Interviewer: The target is a VOC family protein from Candidatus Saccharibacteria: MHALYPVTITTKITECKEFYCRLFGFEVVFEADWYVQLLHRHSGVEIGLMQPHLANQPQDLQAAFGGHGIIYSLEVADAASEYERIKSCDVAITHPLTTEAWGQTHFCVRDPSGVTVDIVQQAEENNE

The starting nanobody, numbered sequentially along its chain, is: DVQLVESGGGLVQPGGSLRLSCAASGRTSLIYSMGWFRQAPGKAREFVVAIRVSGITDDAVSLEGRFTISRDNAKNTVYLQINSLRPEDTAVYYCASWGPPPLGWLLGSDELFYWGQGTLVTVSS

Backbone model:
């Protein structure tokens, strides 16, 4: 396997494109009226965004994503710093910054298609 | 809407090296992959090597690593370094560009697949 990237089938392509580019430093690397590919160049992560109901797609790929049941976990060095930065962007925080009992510090936003984006700082390693 | 211009072809001796270039212009937002195909006289056009915007490369197994591709995304240009040239490498080398892999079902094989005019490489003793 050389790569893996999700493709979200959504009517919110433009909104999702702007969301990931503005908030998370993705760049547009392919753009047609019905499909956008985003790349986060530093990590190599890619996301696809595709219109629903394209006549030349197989029938089982016609329906839009239902808006539930997907989480993208974005690991960051400093979740509190990202939280303050993202609070200043007109974006709803769906789960406020919390340090969990298992040591992770994270918060969530939701992309315009309904994907939950979980911004996570891993627990500090205590190994020697 | 995408124009591809190859350069760098010519006559070389067996064992020599050659570097091909392909510059893209026009609607470059339609370019995700760029790569090289070749067509020897009387043979079908065959895949050589490709590189994605991410830097991931794919090469034909039969070429045994003699062909190296690199990409300058800022210039929308790819380069093909050909080493240890053999007479059987004689062909017209075509640059091509295409969209991300999941788009194969969306389009006929040709709709977002663009070709250059080709550059001739001749390997002769």
């Amino acid at each position: 396997m050389h790569a893996l990237y999700p493709v979200t089938i959504t009517t919110k392509i433009t909104e999702c494109k702007e969301f990931y580019c503005r908030l998370f430093g993705f760049e547009v690397v392919f753009e047609a009226d019905w499909y956008v590919q985003l790349l986060h160049r530093h990590s190599g992560v890619e996301i696809g965004l595709m219109q629903p109901h394209l006549a030349n797609q197989p029938q089982d790929l016609q329906a839009a994503f239902g808006g539930h049941g997907i989480i993208y976990s974005l690991e960051v060095a400093d979740a509190a710093s990202e939280y303050e930065r993202i609070k200043s962007c007109d974006v709803a925080i769906t789960h406020p910054l919390t340090t969990e009992a298992w040591g992770q510090t994270h918060f969530c936003v939701r992309d315009p298609s309904g994907v939950t984006v979980d911004i996570v700082q891993q627990a500090e390693e205590n190994n020697e | 809407d995408v124009q591809l211009v190859e350069s760098g072809g010519g006559l070389v001796q067996p064992g020599g090296s050659l570097r091909l270039s392909c510059a893209a212009s026009g609607r470059t937002s339609l370019i995700y992959s760029m790569g090289w195909f070749r067509q020897a006289p009387g043979k079908a056009r065959e895949f050589v090597v490709a590189i994605r915007v991410s830097g991931i490369t794919d090469d034909a197994v039969s070429l045994e690593g003699r062909f190296t591709i690199s990409r300058d995304n800022a210039k929308n240009t790819v380069y093909l370094q050909i080493n240890s040239l053999r007479p059987e490498d004689t062909a017209v080398y075509y640059c091509a560009s295409w969209g991300p892999p999941p788009l194969g079902w969306l389009l006929g094989s040709d709709e977002l697949f663009y070709w250059g005019q080709g550059t001739l490489v001749t390997v002769s003793s």

Where do they meet?

Designer: The binder's CDR1 and CDR2 lie along the target's strands, around V29, F30 and L39, while CDR3 covers target Y5, W34, Y35 and the loop around Q57. Every structure and outcome here is a prediction, with no binding measured.

Interviewer: What does the candidate L30M/V53I do?

Designer: In CDR1, L30 rests against target F30 and A32. In CDR2, V53 touches target V29 and makes a backbone hydrogen bond to R41. The candidate ranks worse. The A32 contact and the R41 bond disappear, suggesting that one or both longer side chains fit less snugly.

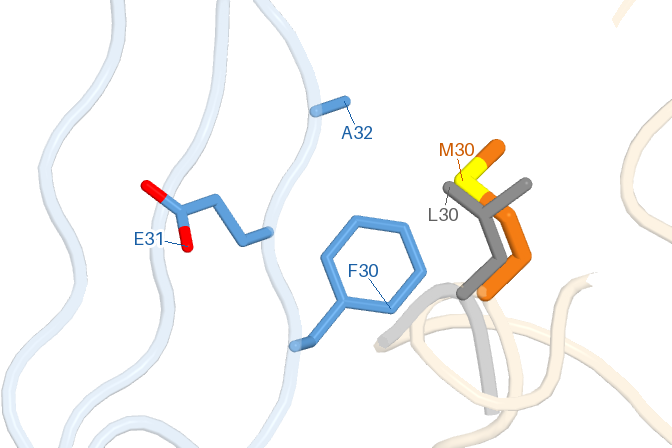
L30M beside target F30, E31 and A32, with the old side chain gray, the new orange and target residues blue. These views use one predicted model apiece and draw its polar contacts as dashes; the text goes by what most predictions agree on, which may be fewer bonds.

Interviewer: And I56P/P100L?

Designer: I56 in CDR2 grazes target H2 and A3, while P100 in CDR3 sits on target F30 and Q37. Computed binding goes down sharply, and no reliable pose emerges. Adding or removing a proline changes backbone freedom, so either loop may be reshaped.

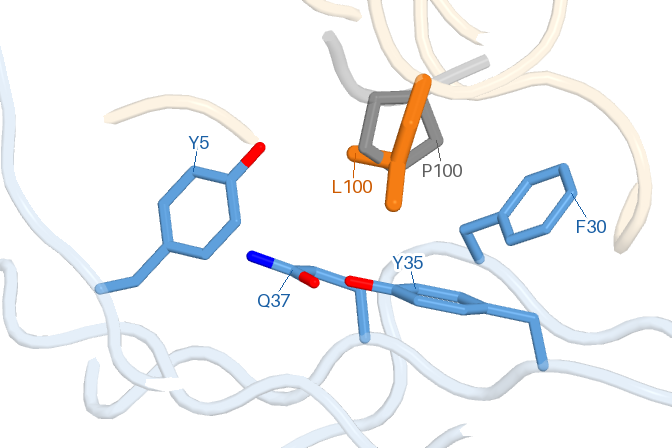
P100L near target Y5, F30, Y35 and Q37.

Interviewer: What about P102I/S109P, both in CDR3?

Designer: P102 leans on target Y5, and S109 has no lasting contact. This pair outperforms the start in silico and becomes the working design. I102 makes a backbone hydrogen bond to target Y5 and packs against V7 and Y35, while binder P101 now meets Y5. Isoleucine supplies a backbone NH that proline lacks, which may explain the gain, though P109 could help by stiffening the loop.

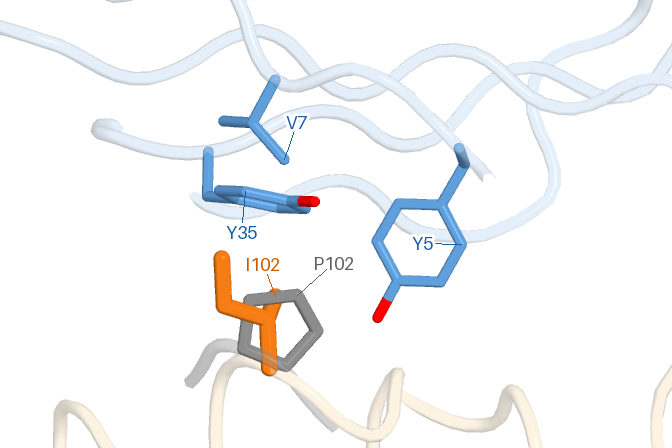
P102I with target Y5, V7 and Y35.

Interviewer: How does Y32E/P100I fare?

Designer: Y32 in CDR1 lies against target V29, F30, Q37 and E46, hydrogen-bonding to E46, and P100 shares F30 and Q37. The candidate ranks far worse, with no dependable placement. Glutamate removes the ring and would bring negative charge near target E46, a plausible cost on top of losing the proline.

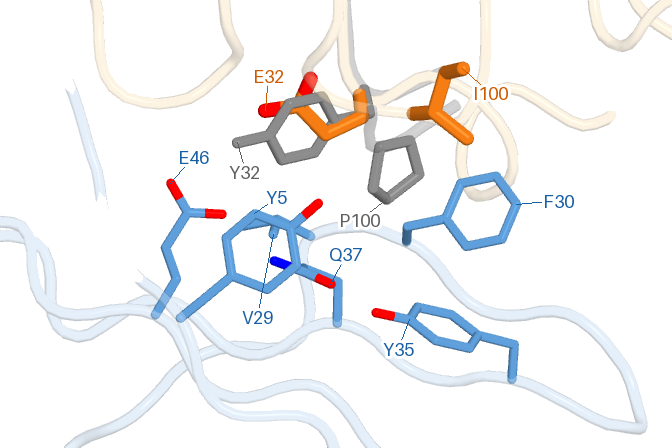
Y32E/P100I overlaid on the earlier pose, near target V29, F30, Q37 and E46.

Interviewer: What happens with S29L/L112P?

Designer: S29 in CDR1 bonds backbone to backbone with target E31, and L112 in CDR3 brushes target F30. The pair is predicted to weaken binding greatly, leaving the pose uncertain. Leucine might crowd the backbone pairing, or proline might distort CDR3.

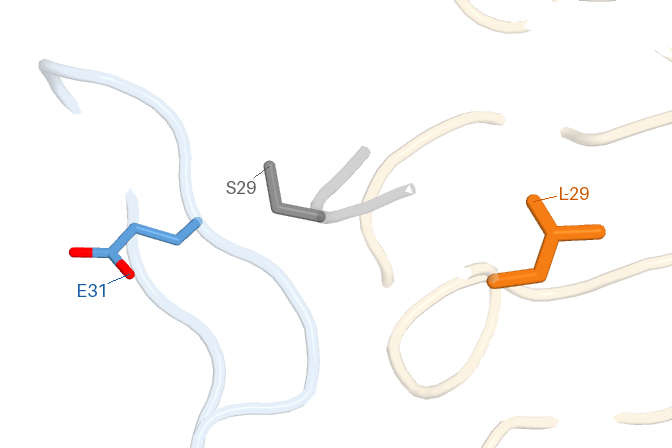
S29L overlaid on the earlier pose, beside target E31.

Interviewer: And R52S/L103K?

Designer: R52 in CDR2 only skims target A3, whereas L103 in CDR3 nestles among target F30, W34 and Y35. This is expected to be a much weaker binder, with no trustworthy pose. Burying a charge among those rings is probably costly, although R52S may contribute.

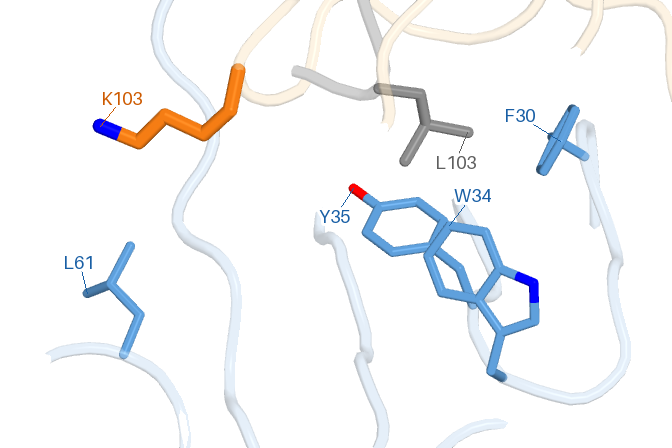
L103K overlaid on the earlier pose, near target F30, W34 and Y35.

Interviewer: What about V53Y/P100I?

Designer: V53 contacts target V29 and R41, and P100 contacts target F30 and Q37. The candidate underperforms badly in silico and finds no convincing pose. Tyrosine may be too bulky here, but the proline is also gone.

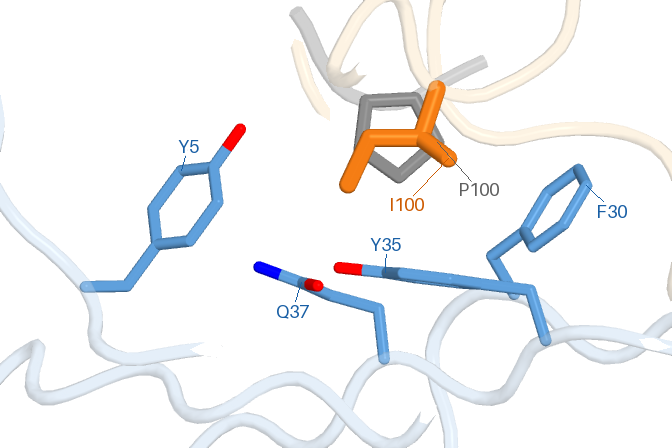
P100I near target Y5, F30, Y35 and Q37.

Interviewer: And the milder substitutions R52K/P100A?

Designer: These replace the light touch on target A3 and the ring on target F30 and Q37. Computed binding goes down steeply, again without a reliable pose. With the charge kept at 52 and no bulk added at 100, I suspect proline's rigidity matters.

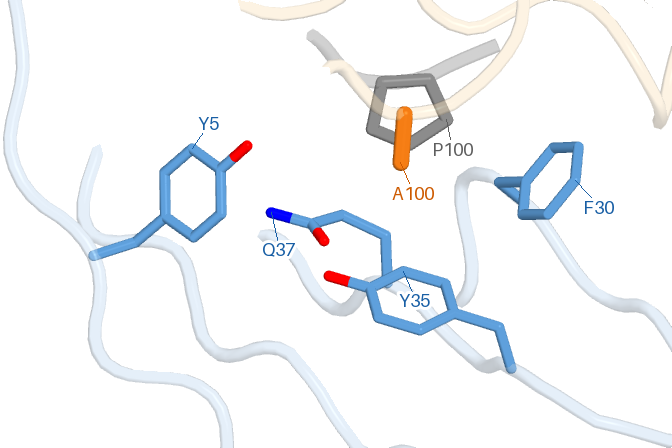
P100A near target Y5, F30, Y35 and Q37.

Interviewer: What does I31V/L107K do?

Designer: I31 in CDR1 grazes target V29 and F30, and L107 in CDR3 rests on target W34. The candidate ranks better and is now the working design. V31 skims only V29, while K107 makes backbone hydrogen bonds to target N56 and Q57. Binder L106 gains target P58 and L61, and S29 adds a bond to target E31's backbone. The benefit may come from the loops settling differently rather than from lysine's charge.

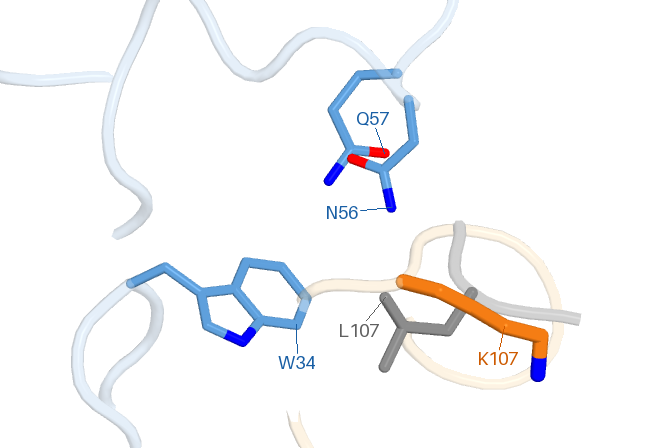
L107K with target W34, N56 and Q57.

Interviewer: How about P100L/I102F?

Designer: P100 sits on target F30 and Q37, while I102 bonds to target Y5 and packs against Y5 and Y35. The pair ranks far worse. L100 trades F30 for Y35, and F102 reaches V7 but loses the Y5 bond. Binder L106 also lets go of target M50, and K107 of Q57, suggesting that the added bulk shifts CDR3.

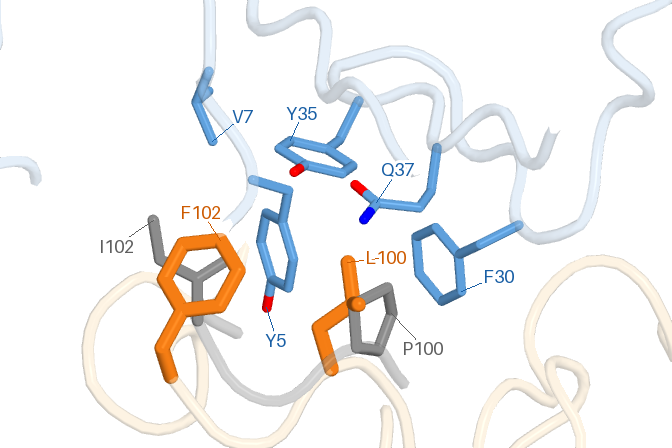
P100L/I102F among target Y5, V7, F30, Y35 and Q37.

Interviewer: And T57L/G104E?

Designer: Neither T57 in CDR2 nor G104 in CDR3 touches the target consistently. The pair is predicted to strengthen binding, so both mutations join the working design. The new residues make no steady contact either, leaving the gain unexplained.

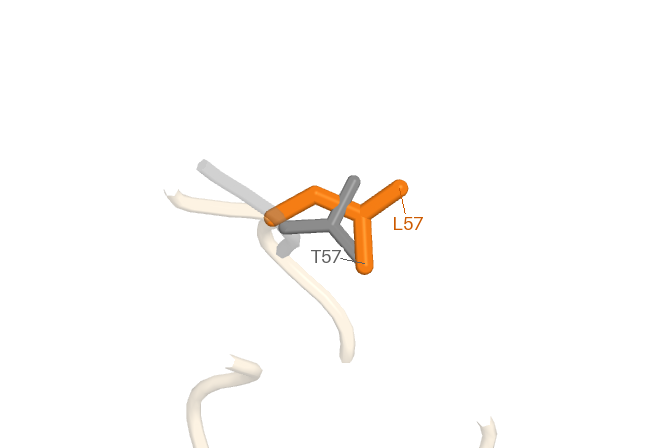
T57L, with no target residue close enough to show.

Interviewer: What comes of L30G/R52V?

Designer: L30 covers target F30 and A32, and R52 brushes target A3. Computed binding goes down a long way. G30 merely grazes target V29, F30 and E31, and V52 has no lasting contact. Binder S29 loses its bonds to target E31, and binder D110 comes near target D33, a like charge. Losing leucine's packing may loosen CDR1, though R52V could share the blame.

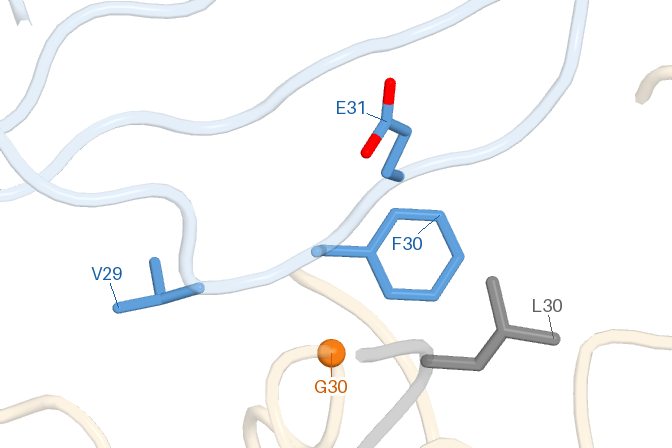
L30G near target V29, F30 and E31, with the earlier binder overlaid on the new pose.

Interviewer: And V31I/W105Y?

Designer: V31 skims target V29, and W105 in CDR3 lies on target P58 and L61. The ranking is essentially unchanged, so the working design stands. I31 brushes F30 again, and Y105 keeps tryptophan's partners, suggesting either ring serves. Binder L106 exchanges target P58 and L61 for W34 and Y35.

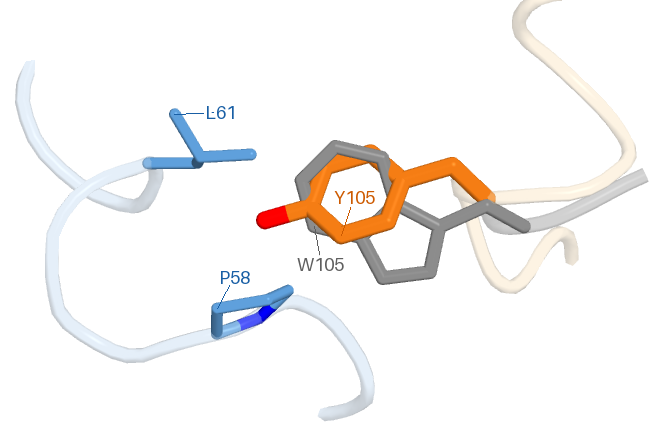
W105Y against target P58 and L61.

Interviewer: What about K107L/G108P?

Designer: K107 has its backbone bond to target Q57, and G108 grazes target W34 and N56. The candidate performs about equally in silico and is not adopted. L107 returns to W34, and P108 skims N56. Binder L106 bonds to target N56 through the backbone but leaves P58 and L61, and S29 loses its added bond. Lysine therefore looks dispensable.

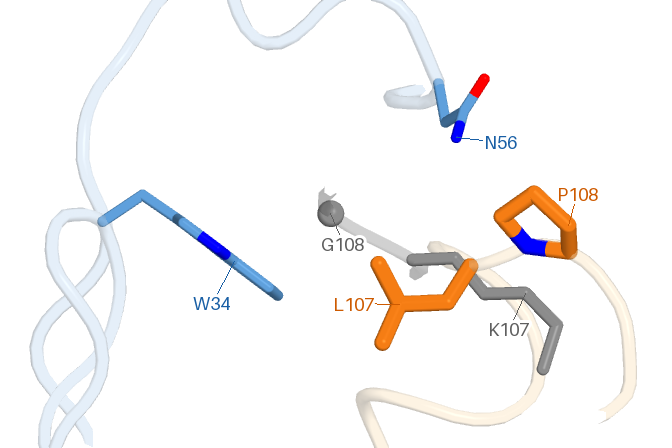
K107L/G108P beside target W34 and N56.

Interviewer: And V53P/K107F?

Designer: V53 holds target V29 and R41, and K107 holds target Q57. Computed binding stays about level, and the working design remains. P53 preserves valine's contacts, while F107 packs against target W34 and N56. Binder P100 gains target Y35 and L112 gains W34, perhaps offsetting L106's loss of P58 and L61.

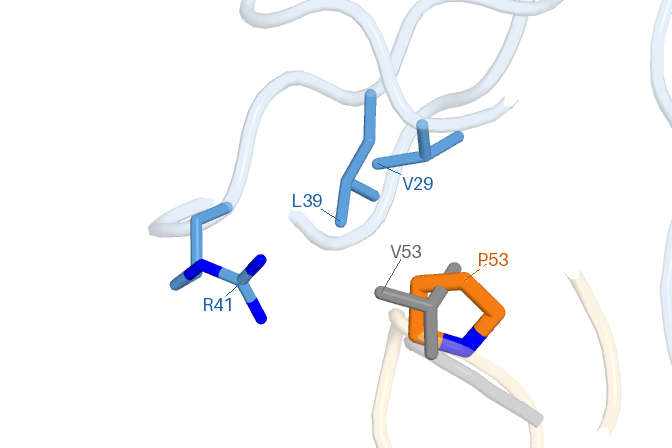
V53P near target V29, L39 and R41.

Interviewer: Which design comes out best overall?

Designer: The one carrying I31V/T57L/P102I/G104E/L107K/S109P. It ranks far better than the start, with a confidently predicted interface: DVQLVESGGGLVQPGGSLRLSCAASGRTSLVYSMGWFRQAPGKAREFVVAIRVSGILDDAVSLEGRFTISRDNAKNTVYLQINSLRPEDTAVYYCASWGPPILEWLKGPDELFYWGQGTLVTVSS

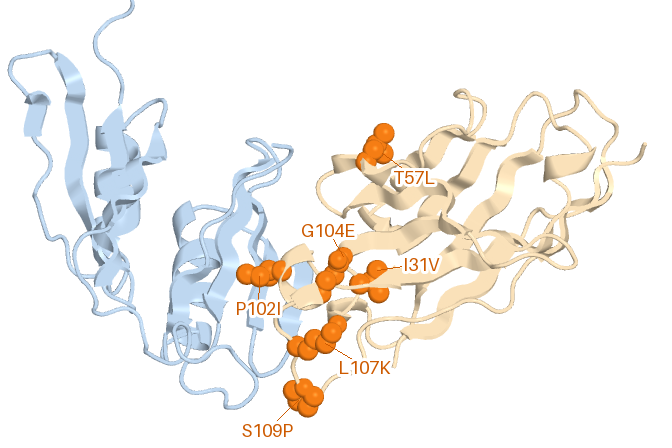
The final complex, with the target pale blue, the binder pale orange and mutated side chains as orange spheres.

Interviewer: So what does this target want from a binder?

Designer: The predictions favor hydrophobic cover for target F30, W34 and Y35, edged by hydrogen bonds. In the binder, that means leucines at 30 and 103, proline at 100, and tyrosine at 32 reaching target E46. They favor serine at 29 pairing with target E31, a compact valine or proline at 53 near target V29 and R41, and isoleucine at 102 bonding to target Y5. An aromatic at 105 and leucine at 106 cover the target's loop around Q57, while 107 accepts lysine, leucine or phenylalanine.

They disfavor charge at 32 or 103, glycine at 30, bulk at 29 or 53, and every tested replacement of P100 or R52. Since mutations always come in pairs, each single-position preference remains an inference.